# Replacing residues in a nanobody against alkylmercury lyase

The target, bacterial alkylmercury lyase: MAIDEAVHRLHDRLPLKGRQRQLDKELLQIHKAILRSFVERGYPLRKKEIAGMLSDTDVTKALVRLCEDDLLILDTQSEEPIGAYPMTMENTPHRLIVNGHEIHAMCALDALAVSPMFGIETQIDSHCHISGEPIYLRQKEMEILEAKPSLDVHVGIRWQTPTTCAAHSLCLEMIFLGDRDRMKEWQGSEMESREVFVLHEAVEFAAAFFVPLMEE

The starting nanobody, numbered sequentially rather than by an antibody scheme: QVQLQESGGGLVQAGGSLRLSCTYSGQTRLIIPFGWFRQAPGKERETVATIKQITGGTQYADAVKGRFTISRDNAKDTVYLEMNSLKPEDTAVYYCASRRGGGGGGEYDNWGQGTQVTVSS

Predicted starting complex, target first:
């Protein structure tokens, strides 16, 4: 599948930019500020900080508005922001170092998006979905500066039919694969539902999907 | 956490109507997408309908479009499912569920006990 077809397919399932575009100016600026905060400080804006950016809107209403369209994730106990695609404070397998801060990416493709979104160098620590072996990537924007075990790292996406996921309307799996052999093992004969990308294609895909979230 | 209580289930003839209610409590103010789900014997649980709080946006399973309506009354802390033109294949345990604040991938993780709906032919 071509990258632009894959980007369209992902937009159909997780229309982040389309949902962001529907925000009023105030909420749009808050959403972008949350994303910047992850990179600049190592954590998202707090509820109190978001409240300070609002003129007339109740902060609870603002948070719910962002959450109902998957633009924000809150901690269930504190109700504080904890995640915003592509980044999260939750302990996913995809650890990022950015500006000296430790954060996490939601999924493998998400991890590749942070560098081009903000024009900064990132380090990614993850592992092969099949073998469990460590994967390390150092990335600056569209370029992979260093890759372990090698540049033969792949990204896999498992597309699922919505009718088979009654409780999961967006059933996506996005993972790293250590090399071509692990990629072939994972994909098997399921080429329609399990799409794979070589590393530079995955970076192009991630950037095409996520960079627009930071545009004016 | 949000505590959910379903009511309104029962036995009804095909072609009949029922209204299910889901009352919620325990959450301070953060009320986010709710859904109605159902599980027939020997089948997997499936989405019936969902509703958003701020925009009011709804989604329905194809099998129930035009027959079922989801709505909410925030003053009463209640989500409803109006079920019309009921068919025997609508027989199932119906569950109300809510999402945590942006739980990744639309995951519903807070569930009620369920209420039985039986549609006789």
């Amino acid at each position: 599948m071509a990258i632009d077809e894959a980007v369209h397919r992902l937009h159909d399932r997780l229309p982040l930019k389309g949902r962001q575009r529907q925000l009023d100016k105030e909420l749009l600026q808050i959403h972008k500020a949350i994303l910047r905060s992850f990179v600049e400080r190592g954590y998202p804006l707090r509820k109190k900080e978001i409240a300070g950016m609002l003129s007339d809107t109740d902060v609870t209403k603002a948070l719910v508005r962002l959450c109902e369209d998957d633009l924000l994730i809150l901690d269930t106990q504190s109700e504080e922001p904890i995640g915003a695609y592509p980044m999260t404070m939750e302990n996913t397998p995809h650890r990022l170092i950015v500006n000296g801060h430790e954060i996490h990416a939601m999924c493998a493709l998400d991890a590749l998006a942070v560098s081009p979104m903000f024009g900064i160098e990132t380090q990614i620590d993850s592992h092969c979905h099949i073998s469990g072996e460590p994967i390390y990537l150092r990335q600056k924007e569209m370029e992979i500066l260093e890759a372990k075990p090698s540049l033969d790292v792949h990204v896999g996406i498992r597309w699922q039919t919505p009718t088979t996921c009654a409780a999961h309307s967006l059933c996506l799996e996005m993972i790293f694969l250590g090399d071509r052999d692990r990629m072939k093992e994972w994909q098997g004969s399921e080429m329609e539902s399990r799409e794979v990308f070589v590393l530079h294609e995955a970076v192009e895909f991630a950037a095409a999907f996520f960079v627009p979230l930071m545009e004016e | 956490q949000v505590q959910l209580q379903e009511s309104g289930g029962g036995l009804v003839q095909a072609g009949g109507s029922l209204r299910l209610s889901c009352t919620y409590s325990g959450q301070t103010r953060l009320i986010i997408p709710f859904g109605w789900f159902r599980q027939a014997p020997g089948k997997e649980r499936e989405t019936v309908a969902t509703i958003k709080q701020i925009t009011g946006g709804t989604q329905y399973a194809d099998a129930v479009k035009g027959r079922f309506t989801i709505s909410r009354d925030n003053a009463k802390d209640t989500v409803y499912l109006e079920m019309n033109s009921l068919k025997p294949e609508d027989t199932a345990v119906y569950y109300c569920a809510s999402r945590r604040g942006g739980g990744g991938g639309g995951e519903y993780d807070n569930w009620g006990q369920g209420t039985q709906v039986t549609v006789s032919s």

All structures and binding effects described here were predicted by computer, and none was measured.

## Round 1: R99S and R100E

Under R99S and R100E, predicted affinity fell sharply. In the binder's CDR3 loop, Arg99 had formed a salt bridge with target Asp70, while Arg100 rested against target Thr76. The variant could not be placed reliably on the target. Removing two positive charges and adding a negative one probably suited this acidic site poorly. The starting design remained the template, the best design so far and the base for further replacements.

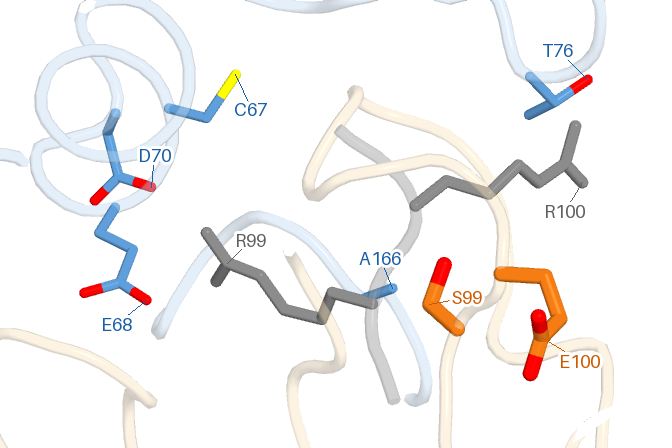
R99S and R100E near target Asp70 and Thr76, with old side chains in gray, new ones in orange and target residues in blue. Dashes in these pictures mark polar contacts in a single prediction; only those that persist from model to model count as bonds in the text.

## Round 2: K52Y and G102W

For K52Y with G102W, the predicted call was much worse. Binder Lys52, in CDR2, had lain against target Glu68 and paired with Asp69, despite the target's positive Arg19 nearby. Binder Gly102 had only grazed target Cys67 and Ile73. No dependable complex emerged. Tyrosine cannot keep the salt bridge, and tryptophan needs far more room than glycine, so either could have been responsible.

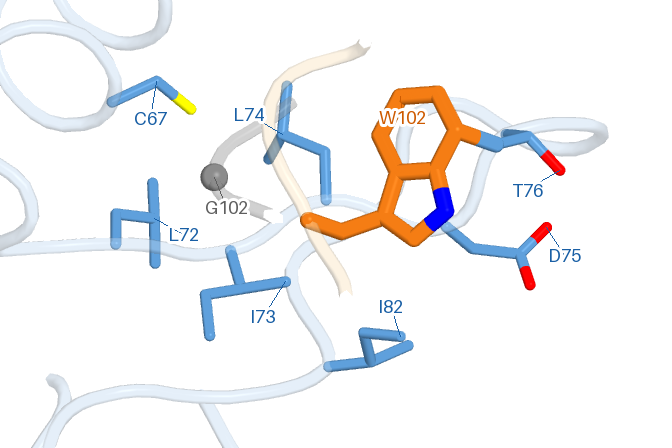
G102W among target Cys67, Ile73 and Leu74.

## Round 3: I54L and G101E

I'd call I54L with G101E a heavy loser for predicted binding. Binder Ile54 had nestled against Lys61, Val64, Arg65 and Glu68 on a target helix, with a backbone hydrogen bond to Glu68. Binder Gly101 had bonded backbone to backbone with target Leu74. The variant's position was uncertain. Leucine's different branching may have spoiled the fit, or glutamate may have obstructed the close approach of the backbones.

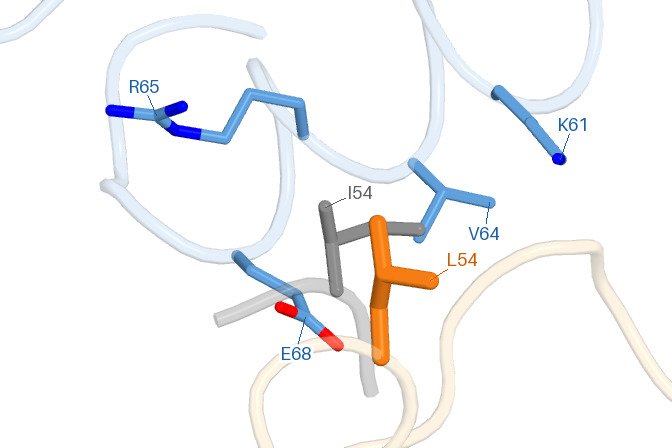
I54L beside target Lys61, Val64, Arg65 and Glu68.

## Round 4: I32Y and P33V

Under I32Y and P33V, both in CDR1, modelled affinity rose substantially. Binder Ile32 had touched target Val64 and Cys67, whereas Tyr32 lay against Cys67 and Glu68. Binder Val33, like the proline before it, only brushed Glu68. The nanobody also shifted, and its Arg100 left target Thr76.

These modest contact changes did not explain so large a gain. Removing proline may have let the loop settle differently, but neither replacement was tried alone. The pair entered the template.

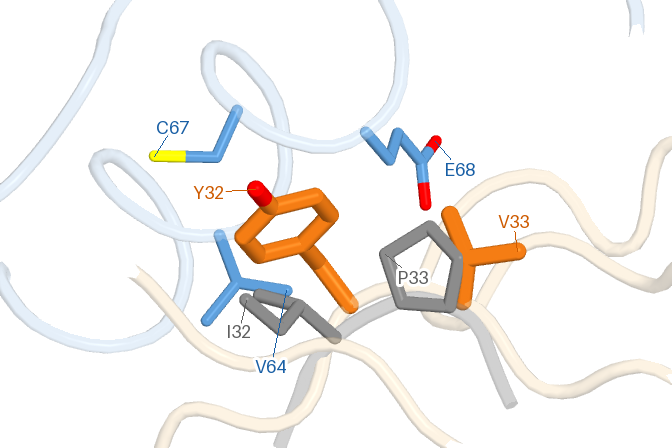
I32Y and P33V facing target Val64, Cys67 and Glu68.

## Round 5: G104E

The computed call on G104E was far worse. Binder Gly104 had skimmed target Ile73, Tyr85 and Glu90, while the glutamate made only a glancing contact with target Leu170. Repulsion from Glu90, or the cost of putting a charge beside nonpolar groups, could have displaced it. The template kept its glycine.

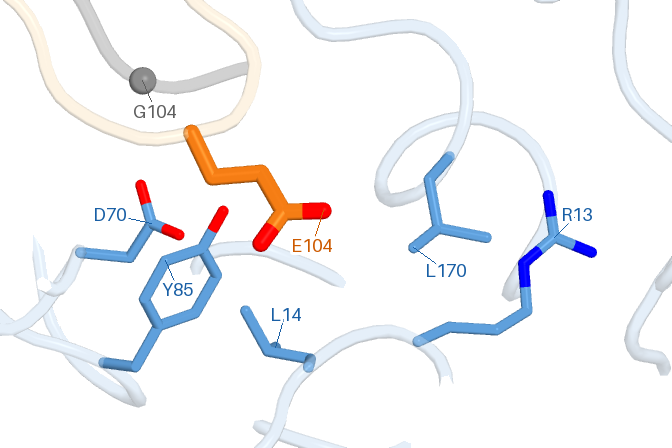
G104E with target Asp70, Tyr85 and Leu170, the old binder laid onto the new pose.

## Round 6: G102P and Y108V

I'd rate G102P with Y108V a big loser for expected binding. In this template, binder Gly102 made the backbone hydrogen bond with target Leu74, and binder Tyr108 scarcely reached target Thr164. The variant had no convincing binding arrangement. Proline restricts the backbone and lacks an amide hydrogen, so it may have disrupted that bond, though losing the tyrosine could also have mattered.

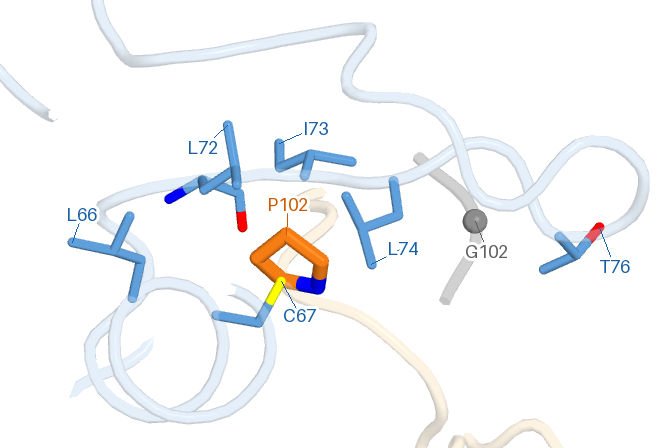
G102P near target Ile73 and Leu74, the variant laid onto the earlier design's pose.

## Round 7: T55K

Under T55K, predicted affinity moved downward. Binder Thr55 had leaned on target Arg65 and hydrogen-bonded to Glu68 through both backbone and side chain. Lysine kept the backbone bond and the Arg65 contact, and added a salt bridge to target Asp69 and a hydrogen bond to target Gln22.

However, it gave up the side-chain bond to Glu68 and brought a positive charge close to Arg65. Those costs apparently outweighed the new partners, and threonine stayed.

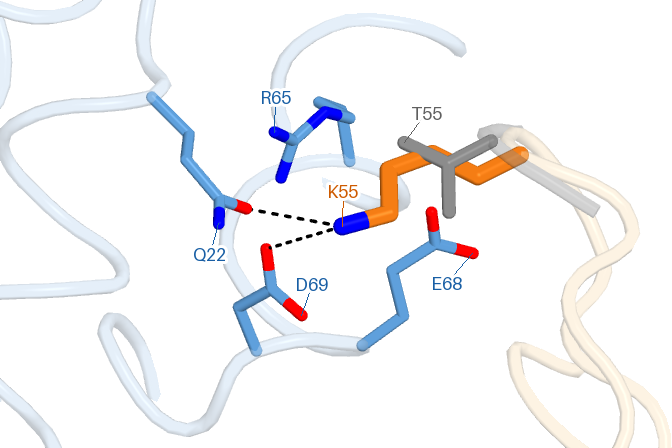
T55K among target Gln22, Arg65, Glu68 and Asp69.

## Round 8: L30F and G105V

For L30F with G105V, the predicted call was no real difference. Binder Leu30 had contacted target Leu74 and Glu79, and the larger phenylalanine also reached Thr60, Leu63 and Val64. Binder position 105 traded a faint touch on target Leu170 for firmer contact with His168.

As the nanobody shifted, its Arg29 met target Thr60, but its Gly102 lost the backbone bond with Leu74. Extra packing may merely have offset that loss. Neither replacement was kept.

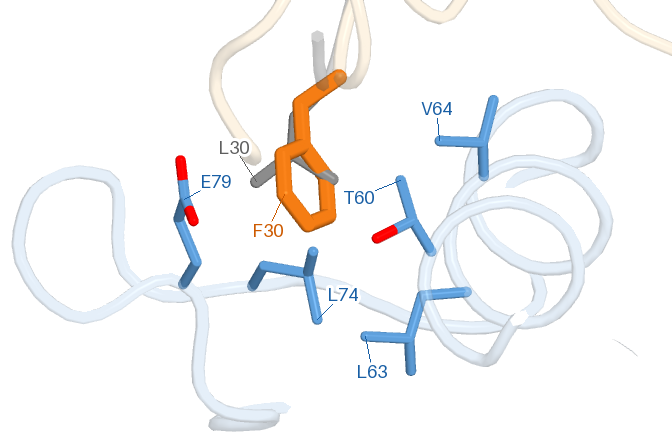
L30F beside target Thr60, Leu63, Val64, Leu74 and Glu79.

## Round 9: G104M

I'd call G104M a winner for predicted binding. Where binder Gly104 had hardly met target Ile73, Tyr85 and Glu90, methionine settled against target Thr92 and Met106. Its flexible, uncharged side chain probably filled space that glycine left empty. Glutamate, of similar length, had fared badly here, suggesting that nonpolar character mattered as well as reach. Met104 joined the template.

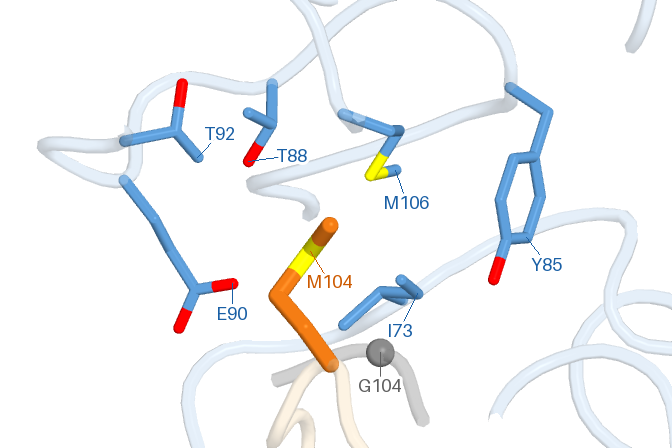
G104M among target Ile73, Glu90, Thr92 and Met106.

## Round 10: G57S

Under G57S, computed affinity dropped steeply. Binder Gly57, in CDR2, had no consistent contact with the target, and the serine variant could not be positioned with any certainty, so contacts offered no explanation. Glycine can adopt backbone angles that are awkward for other residues, and the loop may have needed that freedom.

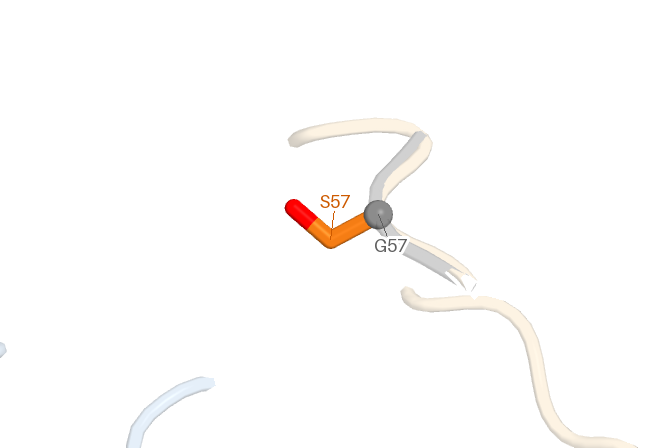
G57S, the variant laid onto the earlier design's pose, with no target residue close enough to draw.

## Round 11: T55F

T55F drew a predicted call of much worse. Binder Thr55 had sat against target Arg65 and Glu68, hydrogen-bonding to the latter, and with phenylalanine no reliable complex appeared. Both this ring and the earlier lysine added bulk and removed the hydroxyl, which pointed to a preference for a small hydrogen-bonding partner for Glu68.

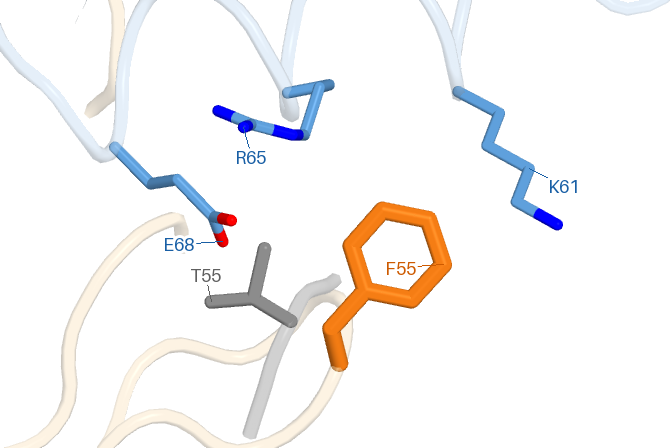
T55F near target Lys61, Arg65 and Glu68, the variant laid onto the earlier design's pose.

## Round 12: L30M

I'd count L30M a major loser for modelled binding. Binder Leu30 had rested on target Leu74 and Glu79, but the methionine variant found no well-defined placement. Phenylalanine had been tolerated alongside G105V in an earlier template, so leucine was not the only workable shape. Methionine's greater flexibility might have been costly, though the contacts did not establish why.

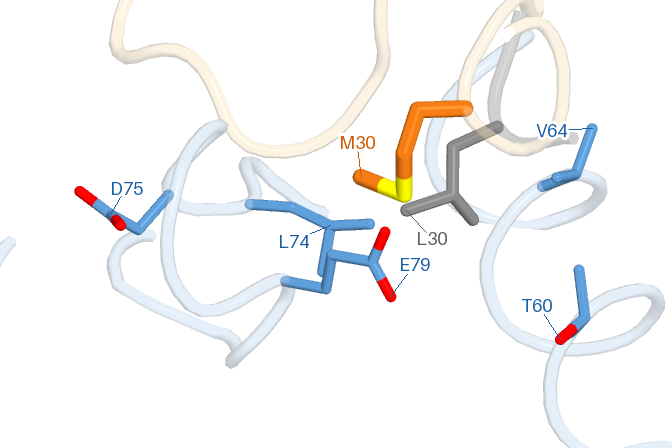
L30M near target Leu74 and Glu79, the variant laid onto the earlier design's pose.

## Round 13: Y32A and G103V

Under Y32A and G103V, predicted affinity moved upward. Binder Tyr32 had by now been touching target Val64, Cys67 and Glu68, and little alanine retained Cys67 and Glu68. Binder position 103 went from grazing target Glu90 to lightly touching Ile73, Leu74 and Leu170.

Binder Gly101 also regained its backbone bond with Leu74. Less bulk in CDR1, a more nonpolar CDR3, or both may have improved the seating. Both replacements passed into the template.

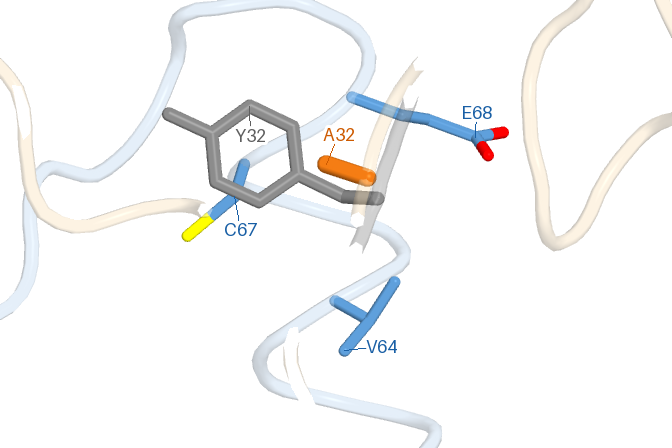
Y32A facing target Val64, Cys67 and Glu68.

## Round 14: G101Y and Y108V

On G101Y with Y108V, the computed call was far worse. Binder Gly101 had held the backbone bond with target Leu74, while binder Tyr108 had no lasting target contact. The variant yielded no trustworthy arrangement. As in round 3, a side chain at 101 may have crowded the backbones apart. Yet Y108V had also appeared in a losing pair, so the cause remained open.

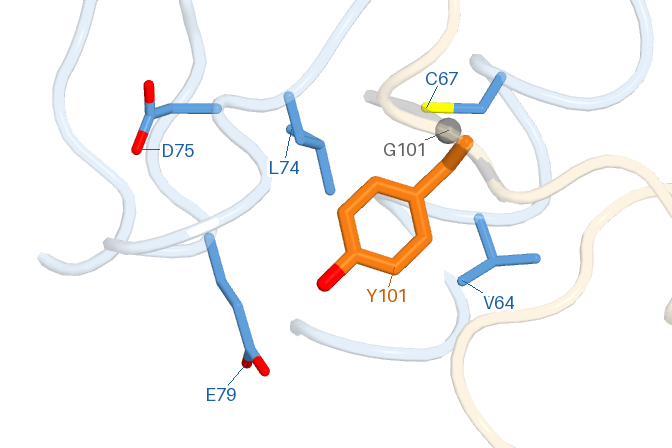
G101Y among target Val64, Cys67, Leu74 and Glu79.

## Round 15: A32I and V103G

I'd call A32I with V103G, which restored two starting residues, a loser for predicted binding. Isoleucine added target Val64 to alanine's contacts with Cys67 and Glu68. Binder Gly103 still skimmed target Ile73 and Leu74, with Glu90 in place of Leu170.

Elsewhere, binder Gly106 gained a backbone bond with target Ala166, while binder Val33 lost its packing against Glu68. The result supported keeping Ala32 and Val103, without separating their contributions.

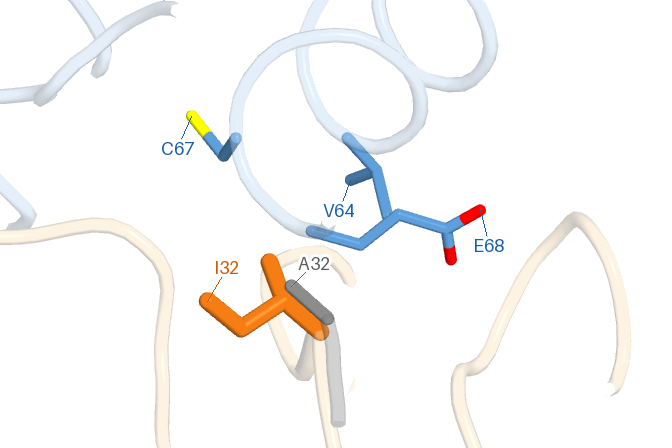
A32I beside target Val64, Cys67 and Glu68.

## Round 16: G101R and G106P

Under G101R and G106P, expected affinity fell a long way. Binder Arg101 lay against target Cys67 and Ile73 but lacked glycine's backbone bond with Leu74. Binder Pro106 pressed on target Ser169, Leu170 and Cys171, where glycine had only brushed Ala166 and Leu170. Binder Leu30 also came away from Leu74. The new packing seemed a poor exchange for the hold on that target residue.

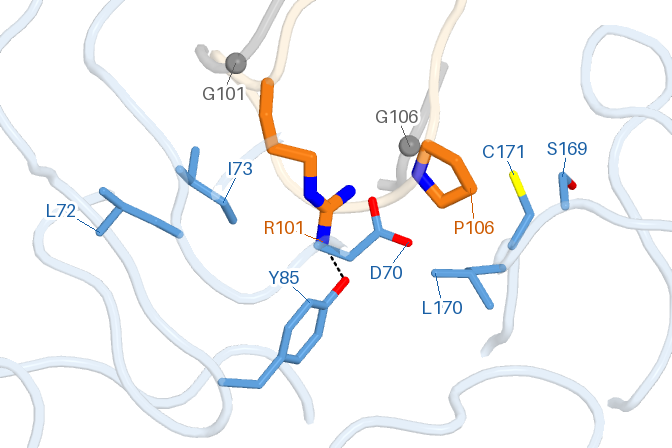
G101R and G106P with target Ile73, Ser169, Leu170 and Cys171.

## Round 17: G105V and G106K

For G105V with G106K, the predicted call was much worse. The faint contacts of binder position 105 moved from target Cys165, Leu170 and Cys171 to His168 and Ser169. Binder Lys106 formed a salt bridge with target Asp70, replacing glycine's light touches on Ala166 and Leu170.

Binder Arg29 also escaped the like charge of target Lys47, but binder Leu30 and Gly101 both lost their hold on target Leu74. That loss plausibly outweighed the better charge pairing, and the template stood.

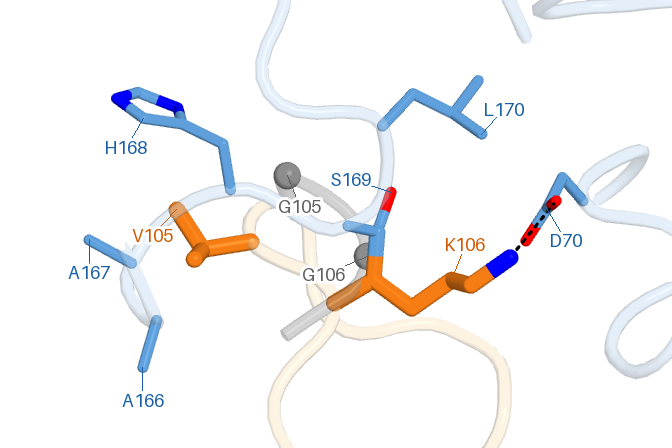
G105V and G106K near target Asp70, His168 and Ser169.

## The resulting design

The best design overall came from round 13. It carried I32A, P33V, G103V and G104M relative to the start, was predicted to bind far better, and had a confidently modelled interface.

Its sequence: QVQLQESGGGLVQAGGSLRLSCTYSGQTRLIAVFGWFRQAPGKERETVATIKQITGGTQYADAVKGRFTISRDNAKDTVYLEMNSLKPEDTAVYYCASRRGGVMGGEYDNWGQGTQVTVSS

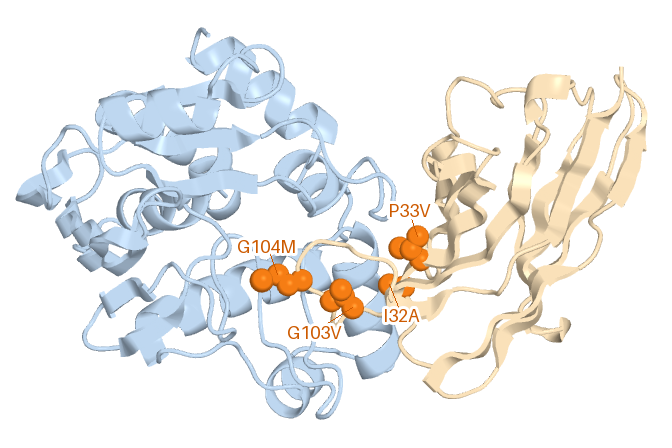
The whole final complex, with the target in pale blue, the binder in pale orange and side chains that differ from the start as orange spheres.

## What this target wants from a binder

The predictions favored a close CDR2 fit along the target helix around Glu68. Binder Gln53, Ile54 and Thr55 all made backbone hydrogen bonds to that glutamate, with Ile54 supplying branched nonpolar bulk and Thr55 a small hydroxyl-bearing side chain. Positive binder residues Lys52 and Arg99 paired with target Asp69 and Asp70, respectively, and binder Arg29 paired with target Glu79.

They also favored holding target Leu74 through the binder's nonpolar Leu30 and the backbone of Gly101. Binder position 104 did best with a long, uncharged methionine, which ended up against target Ile73, Glu90, Thr92 and Met106. The binder's compact Ala32, Val33 and Val103 belonged to the preferred combination, though each arrived in a pair.

The replacements to avoid, on these predictions, were lysine or phenylalanine at binder position 55, glutamate at 104, methionine at 30 and serine at 57. Every pair that replaced binder Gly101, Gly102 or Gly106 also fared badly, as did those removing Lys52 or Arg99. New contacts brought no predicted benefit when they came at the expense of the hydrogen bonds to target Glu68 or Leu74.